Our target is an ImmA/IrrE family metallo-endopeptidase, with this sequence: MTKEEIIDIIADLYEEHKISKLGFSLKQYCNEAGILLIPYSSFGSKRKNLIEFDEDGFNIINSESNCCEIYYNDEIFPKLRMNFTVPHEIGHISLGHNLKLGSETLKQNREANIFANEFYCPQVLIIYFNLLTKSKLMSTFNITSGYAETLLTKILQRRSLRFTPSEQRLLNIFLNNQKNKK

We start from this 64-residue minibinder: MSKETARLIYRAVKLMEVRNDDPKLIKALQEEMEAFAEENPDDMEAIYDKVHEIVMGVIDAYYQ

Here is the predicted structure of the unmutated complex.
Amino acid sequence: MTKEEIIDIIADLYEEHKISKLGFSLKQYCNEAGILLIPYSSFGSKRKNLIEFDEDGFNIINSESNCCEIYYNDEIFPKLRMNFTVPHEIGHISLGHNLKLGSETLKQNREANIFANEFYCPQVLIIYFNLLTKSKLMSTFNITSGYAETLLTKILQRRSLRFTPSEQRLLNIFLNNQKNKK
Amino acid sequence: MSKETARLIYRAVKLMEVRNDDPKLIKALQEEMEAFAEENPDDMEAIYDKVHEIVMGVIDAYYQ
């Protein structure tokens, strides 16, 4: 799946869920999307086993309810690291990866990473709203300084600041959602 | 058994222990995974499928 195809899927999700705010609530999104977002800490002493299974998080599909479940380490250091982990798992679900025990191929990992970045911190919105500093990214999206630096590096690697067709579509949906918020 | 298979089974045990407190059952299921892997050493896809099936059986039983 190409980056443009992934951004197109993200645009569909923005339109479906009326996403109109930078740094929107991932918990609220998951609730609306029918995804159970489950912190490791809710398992008490058993959270050590979850950390040993996967330090960051994983997803499963409950076979009885057919519900998607995202398990994430809410006690991970730094805490804001979950604002990459949760969108990464949303990416696996939204892109139909159907992982077995959180086991992902390099291609699936790459696609979920692209999804996480463009879903929660889209380059098109960062450029359009002039958020091109680490401080602005951190305060806008509640992400770690390391993640903000990674996002800025990717933007600096662009061959052009012109928006792609999928990026333009995502921007137009976001702006329309903002206008219709009234 | 390969390094990848040993890691997969280790992770499967850690996940099953979240949903089941019976160490005899967990050990029996671990041995089933290991036996399947020994019988199918060159088929990682089949090993992943078998391990996934066993783990999901434990997870599904927890909800009952």
């Amino acid at each position: 799946m190409t980056k443009e195809e992934i951004i197109d899927i993200i645009a569909d999700l923005y339109e479906e869920h009326k996403i109109s705010k930078l740094g929107f609530s991932l918990k609220q999104y998951c609730n609306e999307a029918g995804i159970l977002l489950i912190p490791y800490s809710s398992f008490g002493s058993k959270r050590k086993n979850l950390i040993e299974f996967d330090e960051d998080g994983f997803n499963i599909i409950n076979s009885e309810s057919n519900c998607c479940e995202i398990y994430y380490n809410d006690e991970i250091f730094p805490k804001l690291r979950m604002n990459f982990t949760v969108p990464h798992e949303i990416g696996h679900i939204s892109l139909g990866h159907n992982l077995k025990l959180g086991s992902e191929t390099l291609k699936q990992n790459r696609e979920a990473n692209i999804f996480a970045n463009e879903f929660y911190c889209p380059q098109v919105l960062i450029i359009y709203f002039n958020l091109l500093t680490k401080s602005k990214l951190m305060s806008t999206f509640n992400i770690t300084s390391g993640y903000a630096e990674t996002l800025l590096t990717k933007i600096l690697q662009r061959r052009s600041l012109r928006f792609t067709p999928s990026e333009q579509r995502l921007l137009n949906i976001f702006l329309n959602n903002q206008k219709n918020k009234k | 058994m390969s390094k990848e298979t040993a890691r997969l089974i280790y992770r499967a045990v850690k996940l099953m222990e979240v949903r089941n407190d019976d160490p005899k059952l967990i050990k029996a299921l671990q041995e089933e995974m290991e036996a399947f892997a020994e019988e199918n050493p060159d088929d990682m896809e089949a090993i992943y499928d078998k391990v996934h099936e066993i783990v999901m059986g434990v997870i599904d039983a927890y909800y009952q």

The site spans helix, strand and loop on the target. The binder's first helix lies against the target's helical residues F43, K46, N49, L50, E52 and F53, and reaches its strand residues F58 and Y71. The binder's third helix runs from the target's loop at K100, L101 and S103 across to its I60, N62, S63, E64 and E69.

Every structure and outcome I describe is computed, and none is measured. Each round makes one change to the best design so far, which I call the parent sequence.

Introducing R19F into the binder increases its predicted affinity for the target. This first-helix arginine rests against the target's F43 and hydrogen bonds to its Y71, whereas phenylalanine packs against both rings. Elsewhere, binder Y63 picks up a hydrogen bond to target Y71, and binder K14 loses its salt bridge to target E52. I infer that this aromatic patch prefers an aromatic partner. R19F joins the parent sequence.

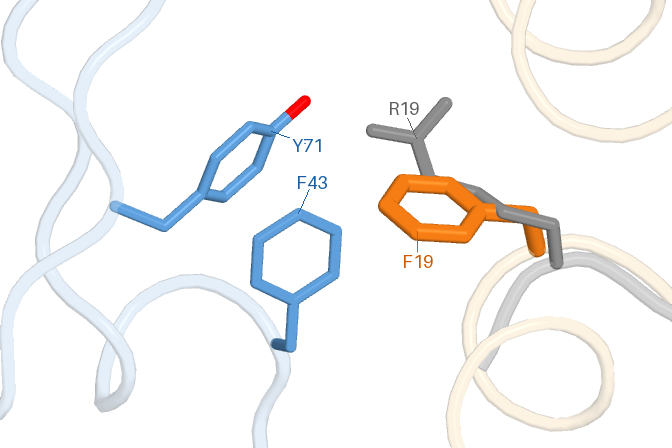
R19F beside target F43 and Y71, with the old side chain in gray, the new one in orange and target residues in blue. Dashes in these pictures mark polar contacts in a single prediction; a bond that most other predictions lack is treated as absent in the text.

My guess from the prediction is that Y48Q leaves binding about the same. The third-helix tyrosine leans on target S103, which glutamine only grazes. Binder R11 also loses its hydrogen bond to the backbone of target L101, and binder V18 and V51 lose packing against target K46 and L101, respectively. These losses seem to cost little, and we keep Y48.

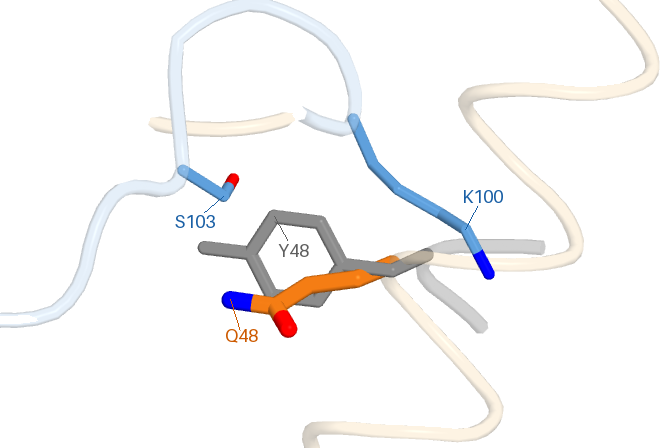
Y48Q with the target's K100 and S103.

Next comes N20T, and the resulting binder is predicted to be about as tight as the parent sequence. In the loop after the first helix, asparagine and threonine alike only brush target K46. Binder V18 and V51 lose the same packing as in the previous round, again without apparent cost. N20 stays.

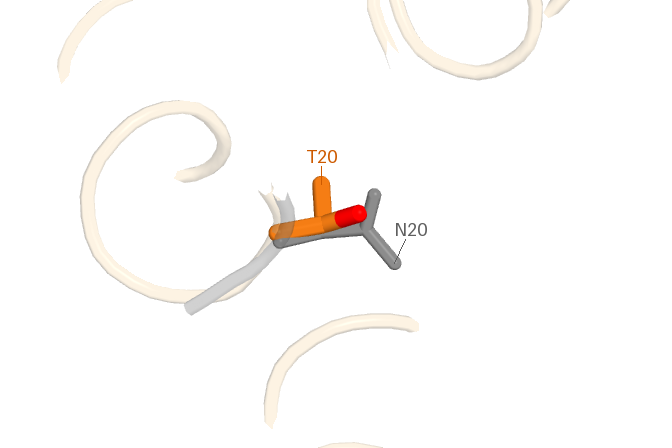
N20T, with no target residue near enough to be drawn.

Under H52N, the modelled affinity hardly moves. Histidine at this third-helix position lies against target K100, and so does asparagine, which suggests that the contact does not need a ring. The parent sequence keeps H52.

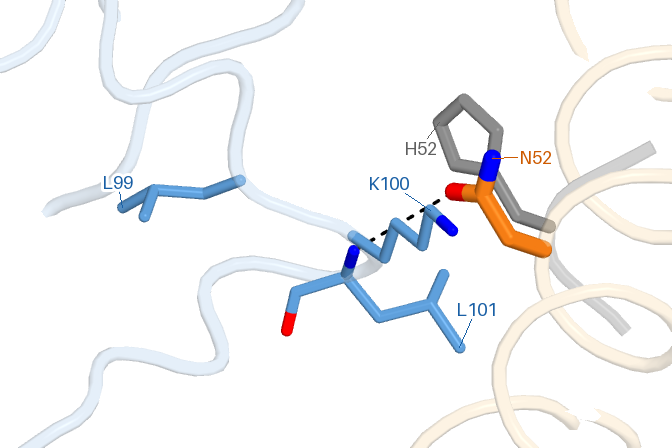
H52N alongside target L99, K100 and L101.

Incorporating R11M is not expected to alter affinity much. This first-helix arginine packs against target F53 and hydrogen bonds to the target backbone at F53 and L101. Methionine preserves the packing and gives up the bonds, so either they add little or its nonpolar side chain makes up for them. We retain R11.

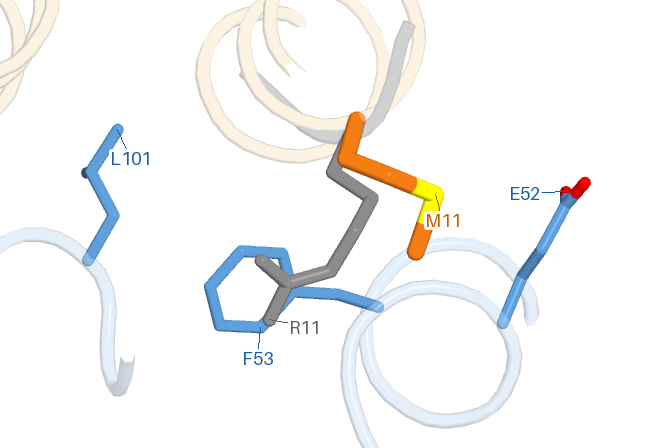
R11M with target E52, F53 and L101.

Introducing Y63R, at the end of the third helix, raises the predicted affinity. In the parent sequence, the tyrosine hydrogen bonds to target Y71. Arginine instead lies along target N62 and forms a salt bridge with target E69, while binder K14 loses its backbone hydrogen bond to target N49. Pairing a long, positive side chain with that glutamate plausibly explains the gain. We carry Y63R forward with R19F.

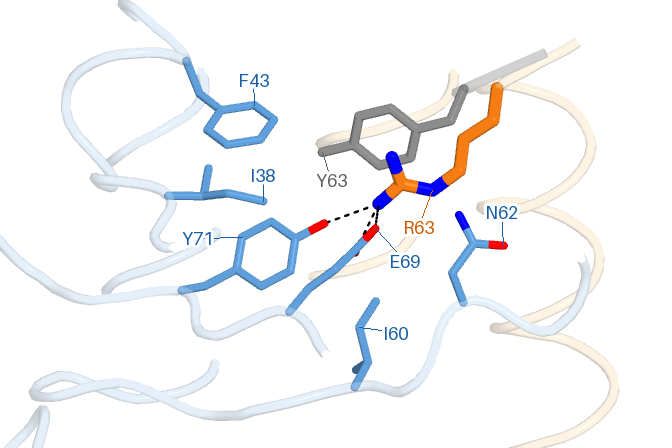
Y63R among target I38, F43, I60, N62, E69 and Y71.

My reading of the prediction is that V18I weakens binding greatly. Both side chains sit on the first helix against target F43, N49 and L50, but contacts shift around them. Binder Y10 and K14 lose their hold on target E52, and binder R11 loses its hydrogen bond to the backbone of target F53. Binder Y48 gains packing against target K100, while binder D60 presses against target E64, bringing negative charges together. I suspect that the extra methylene does not fit and nudges the whole binder. V18 stays.

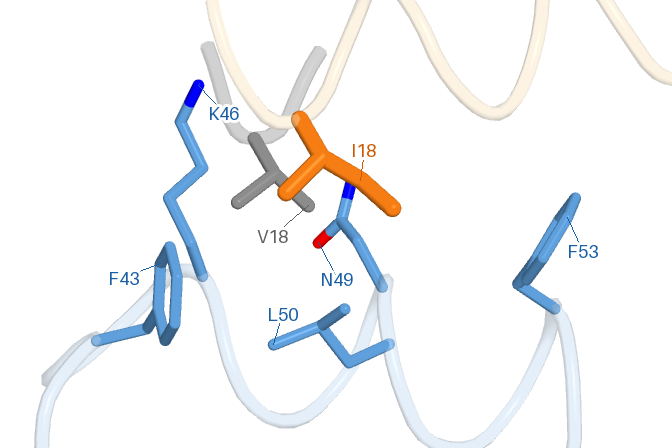
V18I with target F43, K46, N49, L50 and F53.

Now it is E17Y that we evaluate, and the result is predicted to bind more loosely than the parent sequence. The backbone hydrogen bond to target K46 survives, but the first-helix glutamate's hydrogen bond to target N49 goes, and the ring finds no new contact. That probably explains the decline, even though binder K14 regains its backbone bond to N49. We keep E17.

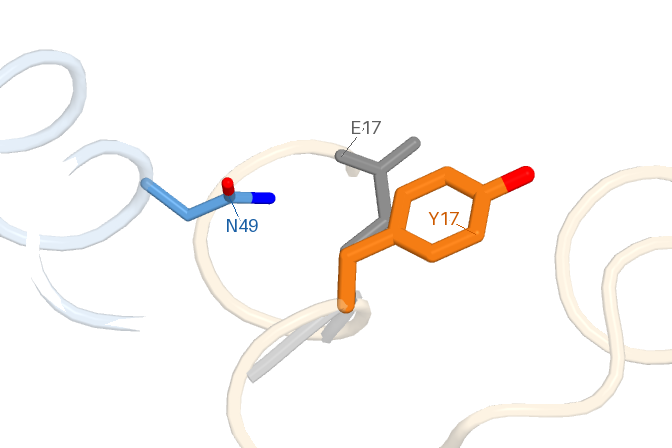
E17Y next to the target's N49.

Under L15A, the computed affinity drops sharply. Leucine reaches from the first helix to both F53 and F58 of the target, while alanine reaches only F53. No other contact changes, so the likely cause is a gap left against this hydrophobic surface. L15 remains in the parent sequence.

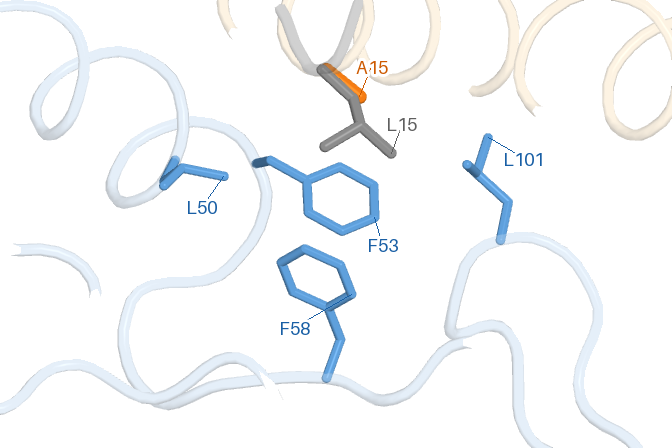
L15A with target L50, F53, F58 and L101.

Incorporating M56Y is predicted to reduce affinity. The third-helix methionine only skims target I61, whereas tyrosine packs against target I60. That looks like a gain, so the contacts do not explain this result. We stay with M56.

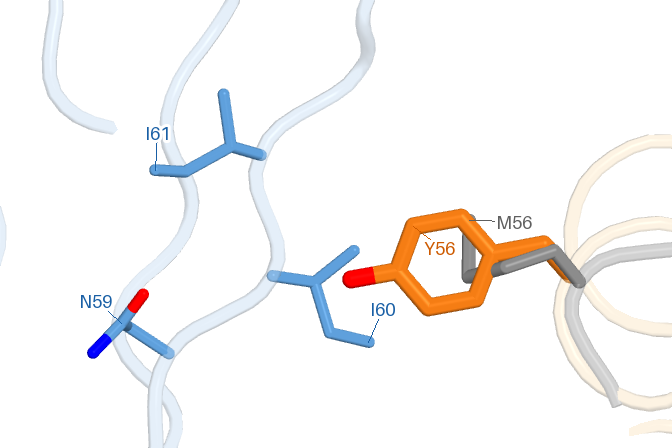
M56Y beside target N59, I60 and I61.

Introducing N20S leaves the predicted affinity essentially unchanged. Serine, like asparagine and threonine, makes only glancing contact with target K46. This loop position seems indifferent among these small polar residues, and N20 stays.

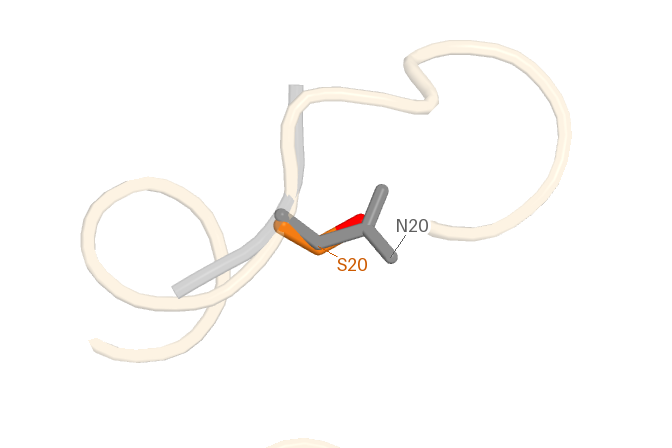
N20S, with no target residue within drawing distance.

Going by the prediction, I expect Y48F to leave binding much as it is. Removing the hydroxyl removes the hydrogen bond that Y48 makes to target S103 in the current parent sequence, but the ring still meets S103 and now also target K100 and L101. Binder K14 gains its backbone bond to target N49, and binder R11 loses its bond to the backbone of target L101. The hydroxyl appears dispensable, but we do not adopt the change.

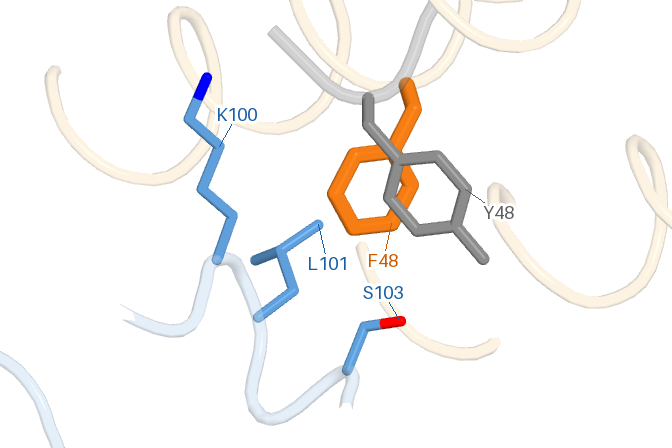
Y48F with target K100, L101 and S103.

Y48Q comes up again, now with Y63R present, and the result is modelled as binding about as tightly as the parent sequence. Glutamine gives up both the hydrogen bond and the close packing with target S103, and binder R11 again loses its bond to the backbone of target L101. So even the ring seems optional here. Y48 remains.

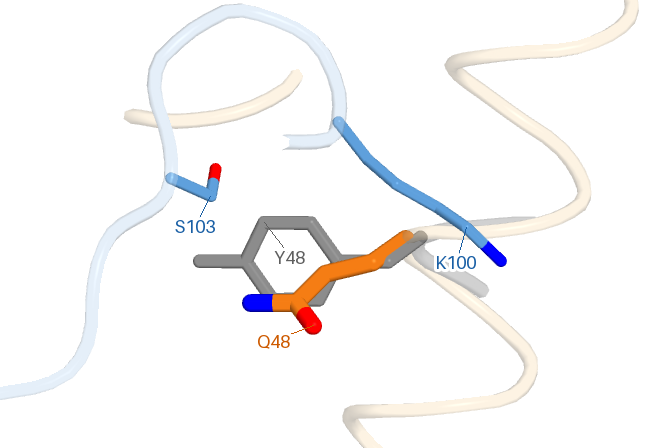
Y48Q beside target K100 and S103.

Under A12N, the predicted affinity moves upward. This first-helix alanine scarcely reaches target L101, and asparagine only brushes target F53 and L101. The clearer differences lie nearby: binder L8 now packs against target G102, binder L15 reaches target L101, and binder K14 recovers its backbone bond to target N49, although binder R11 loses its bond to the L101 backbone. Perhaps the helix settles differently against the target's loop, since the asparagine's own contacts explain little. A12N joins the parent sequence.

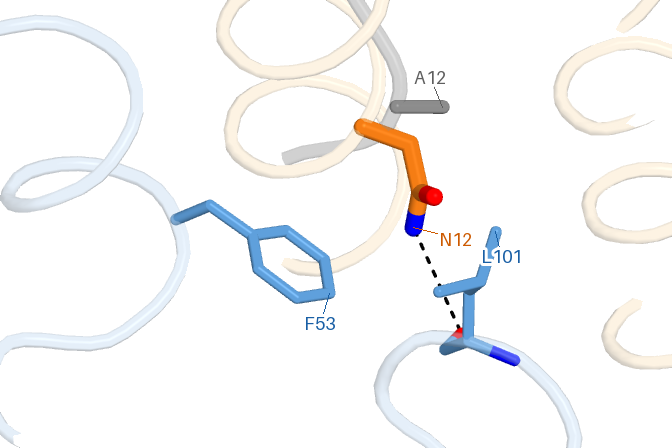
A12N with the target's F53 and L101.

Incorporating D21V is expected to lower affinity. This loop aspartate forms a salt bridge with target K46, while valine makes no lasting contact with the target. Binder N20 gains a hydrogen bond to K46, but binder K14 loses its backbone bond to target N49, and binder V18 and H52 lose packing against target K46 and L101, respectively. A neutral hydrogen bond apparently cannot make up for the charge pair and those other losses. We keep D21.

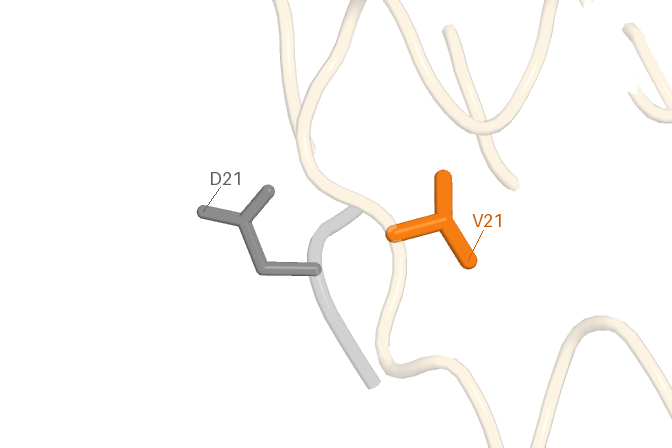
D21V, with the old binder laid onto the new pose and no target residue close enough to be drawn.

The best design overall carries A12N/R19F/Y63R. It is predicted to bind far better than the starting design, with a confidently modelled interface, and this is its sequence: MSKETARLIYRNVKLMEVFNDDPKLIKALQEEMEAFAEENPDDMEAIYDKVHEIVMGVIDAYRQ

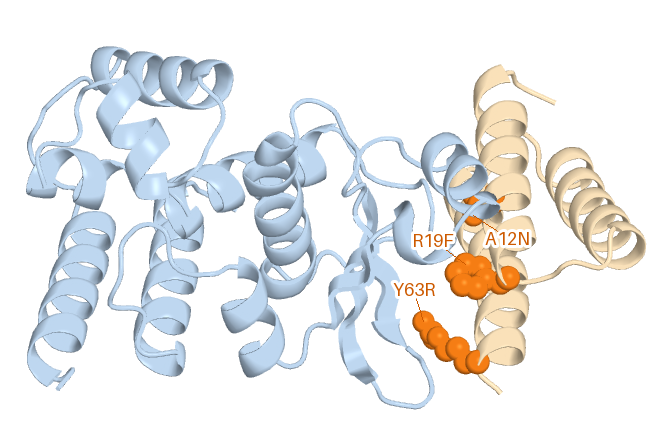
The whole final complex, with the target in pale blue, the binder in pale orange and the A12N/R19F/Y63R side chains as orange spheres.

So what does this target want from a binder? The predictions favor a closely fitted hydrophobic face on the first helix: leucine at 15 against target F53, F58 and L101, valine at 18 against target F43 and L50, and phenylalanine at 19 against target F43 and Y71. Around that face they favor matched polar partners, with binder E17 bonding to target N49, binder D21 pairing with target K46, and binder R63 pairing with target E69. They also favor asparagine at binder position 12, probably through its neighbors.

Binder positions 11, 20, 48 and 52 tolerate the changes tried, so a visible contact need not be an important one. What the predictions advise against is shrinking the binder's L15 to alanine, enlarging its V18 even to isoleucine, putting tyrosine at its position 17 or 56, and trading the charge of its D21 for a nonpolar side chain.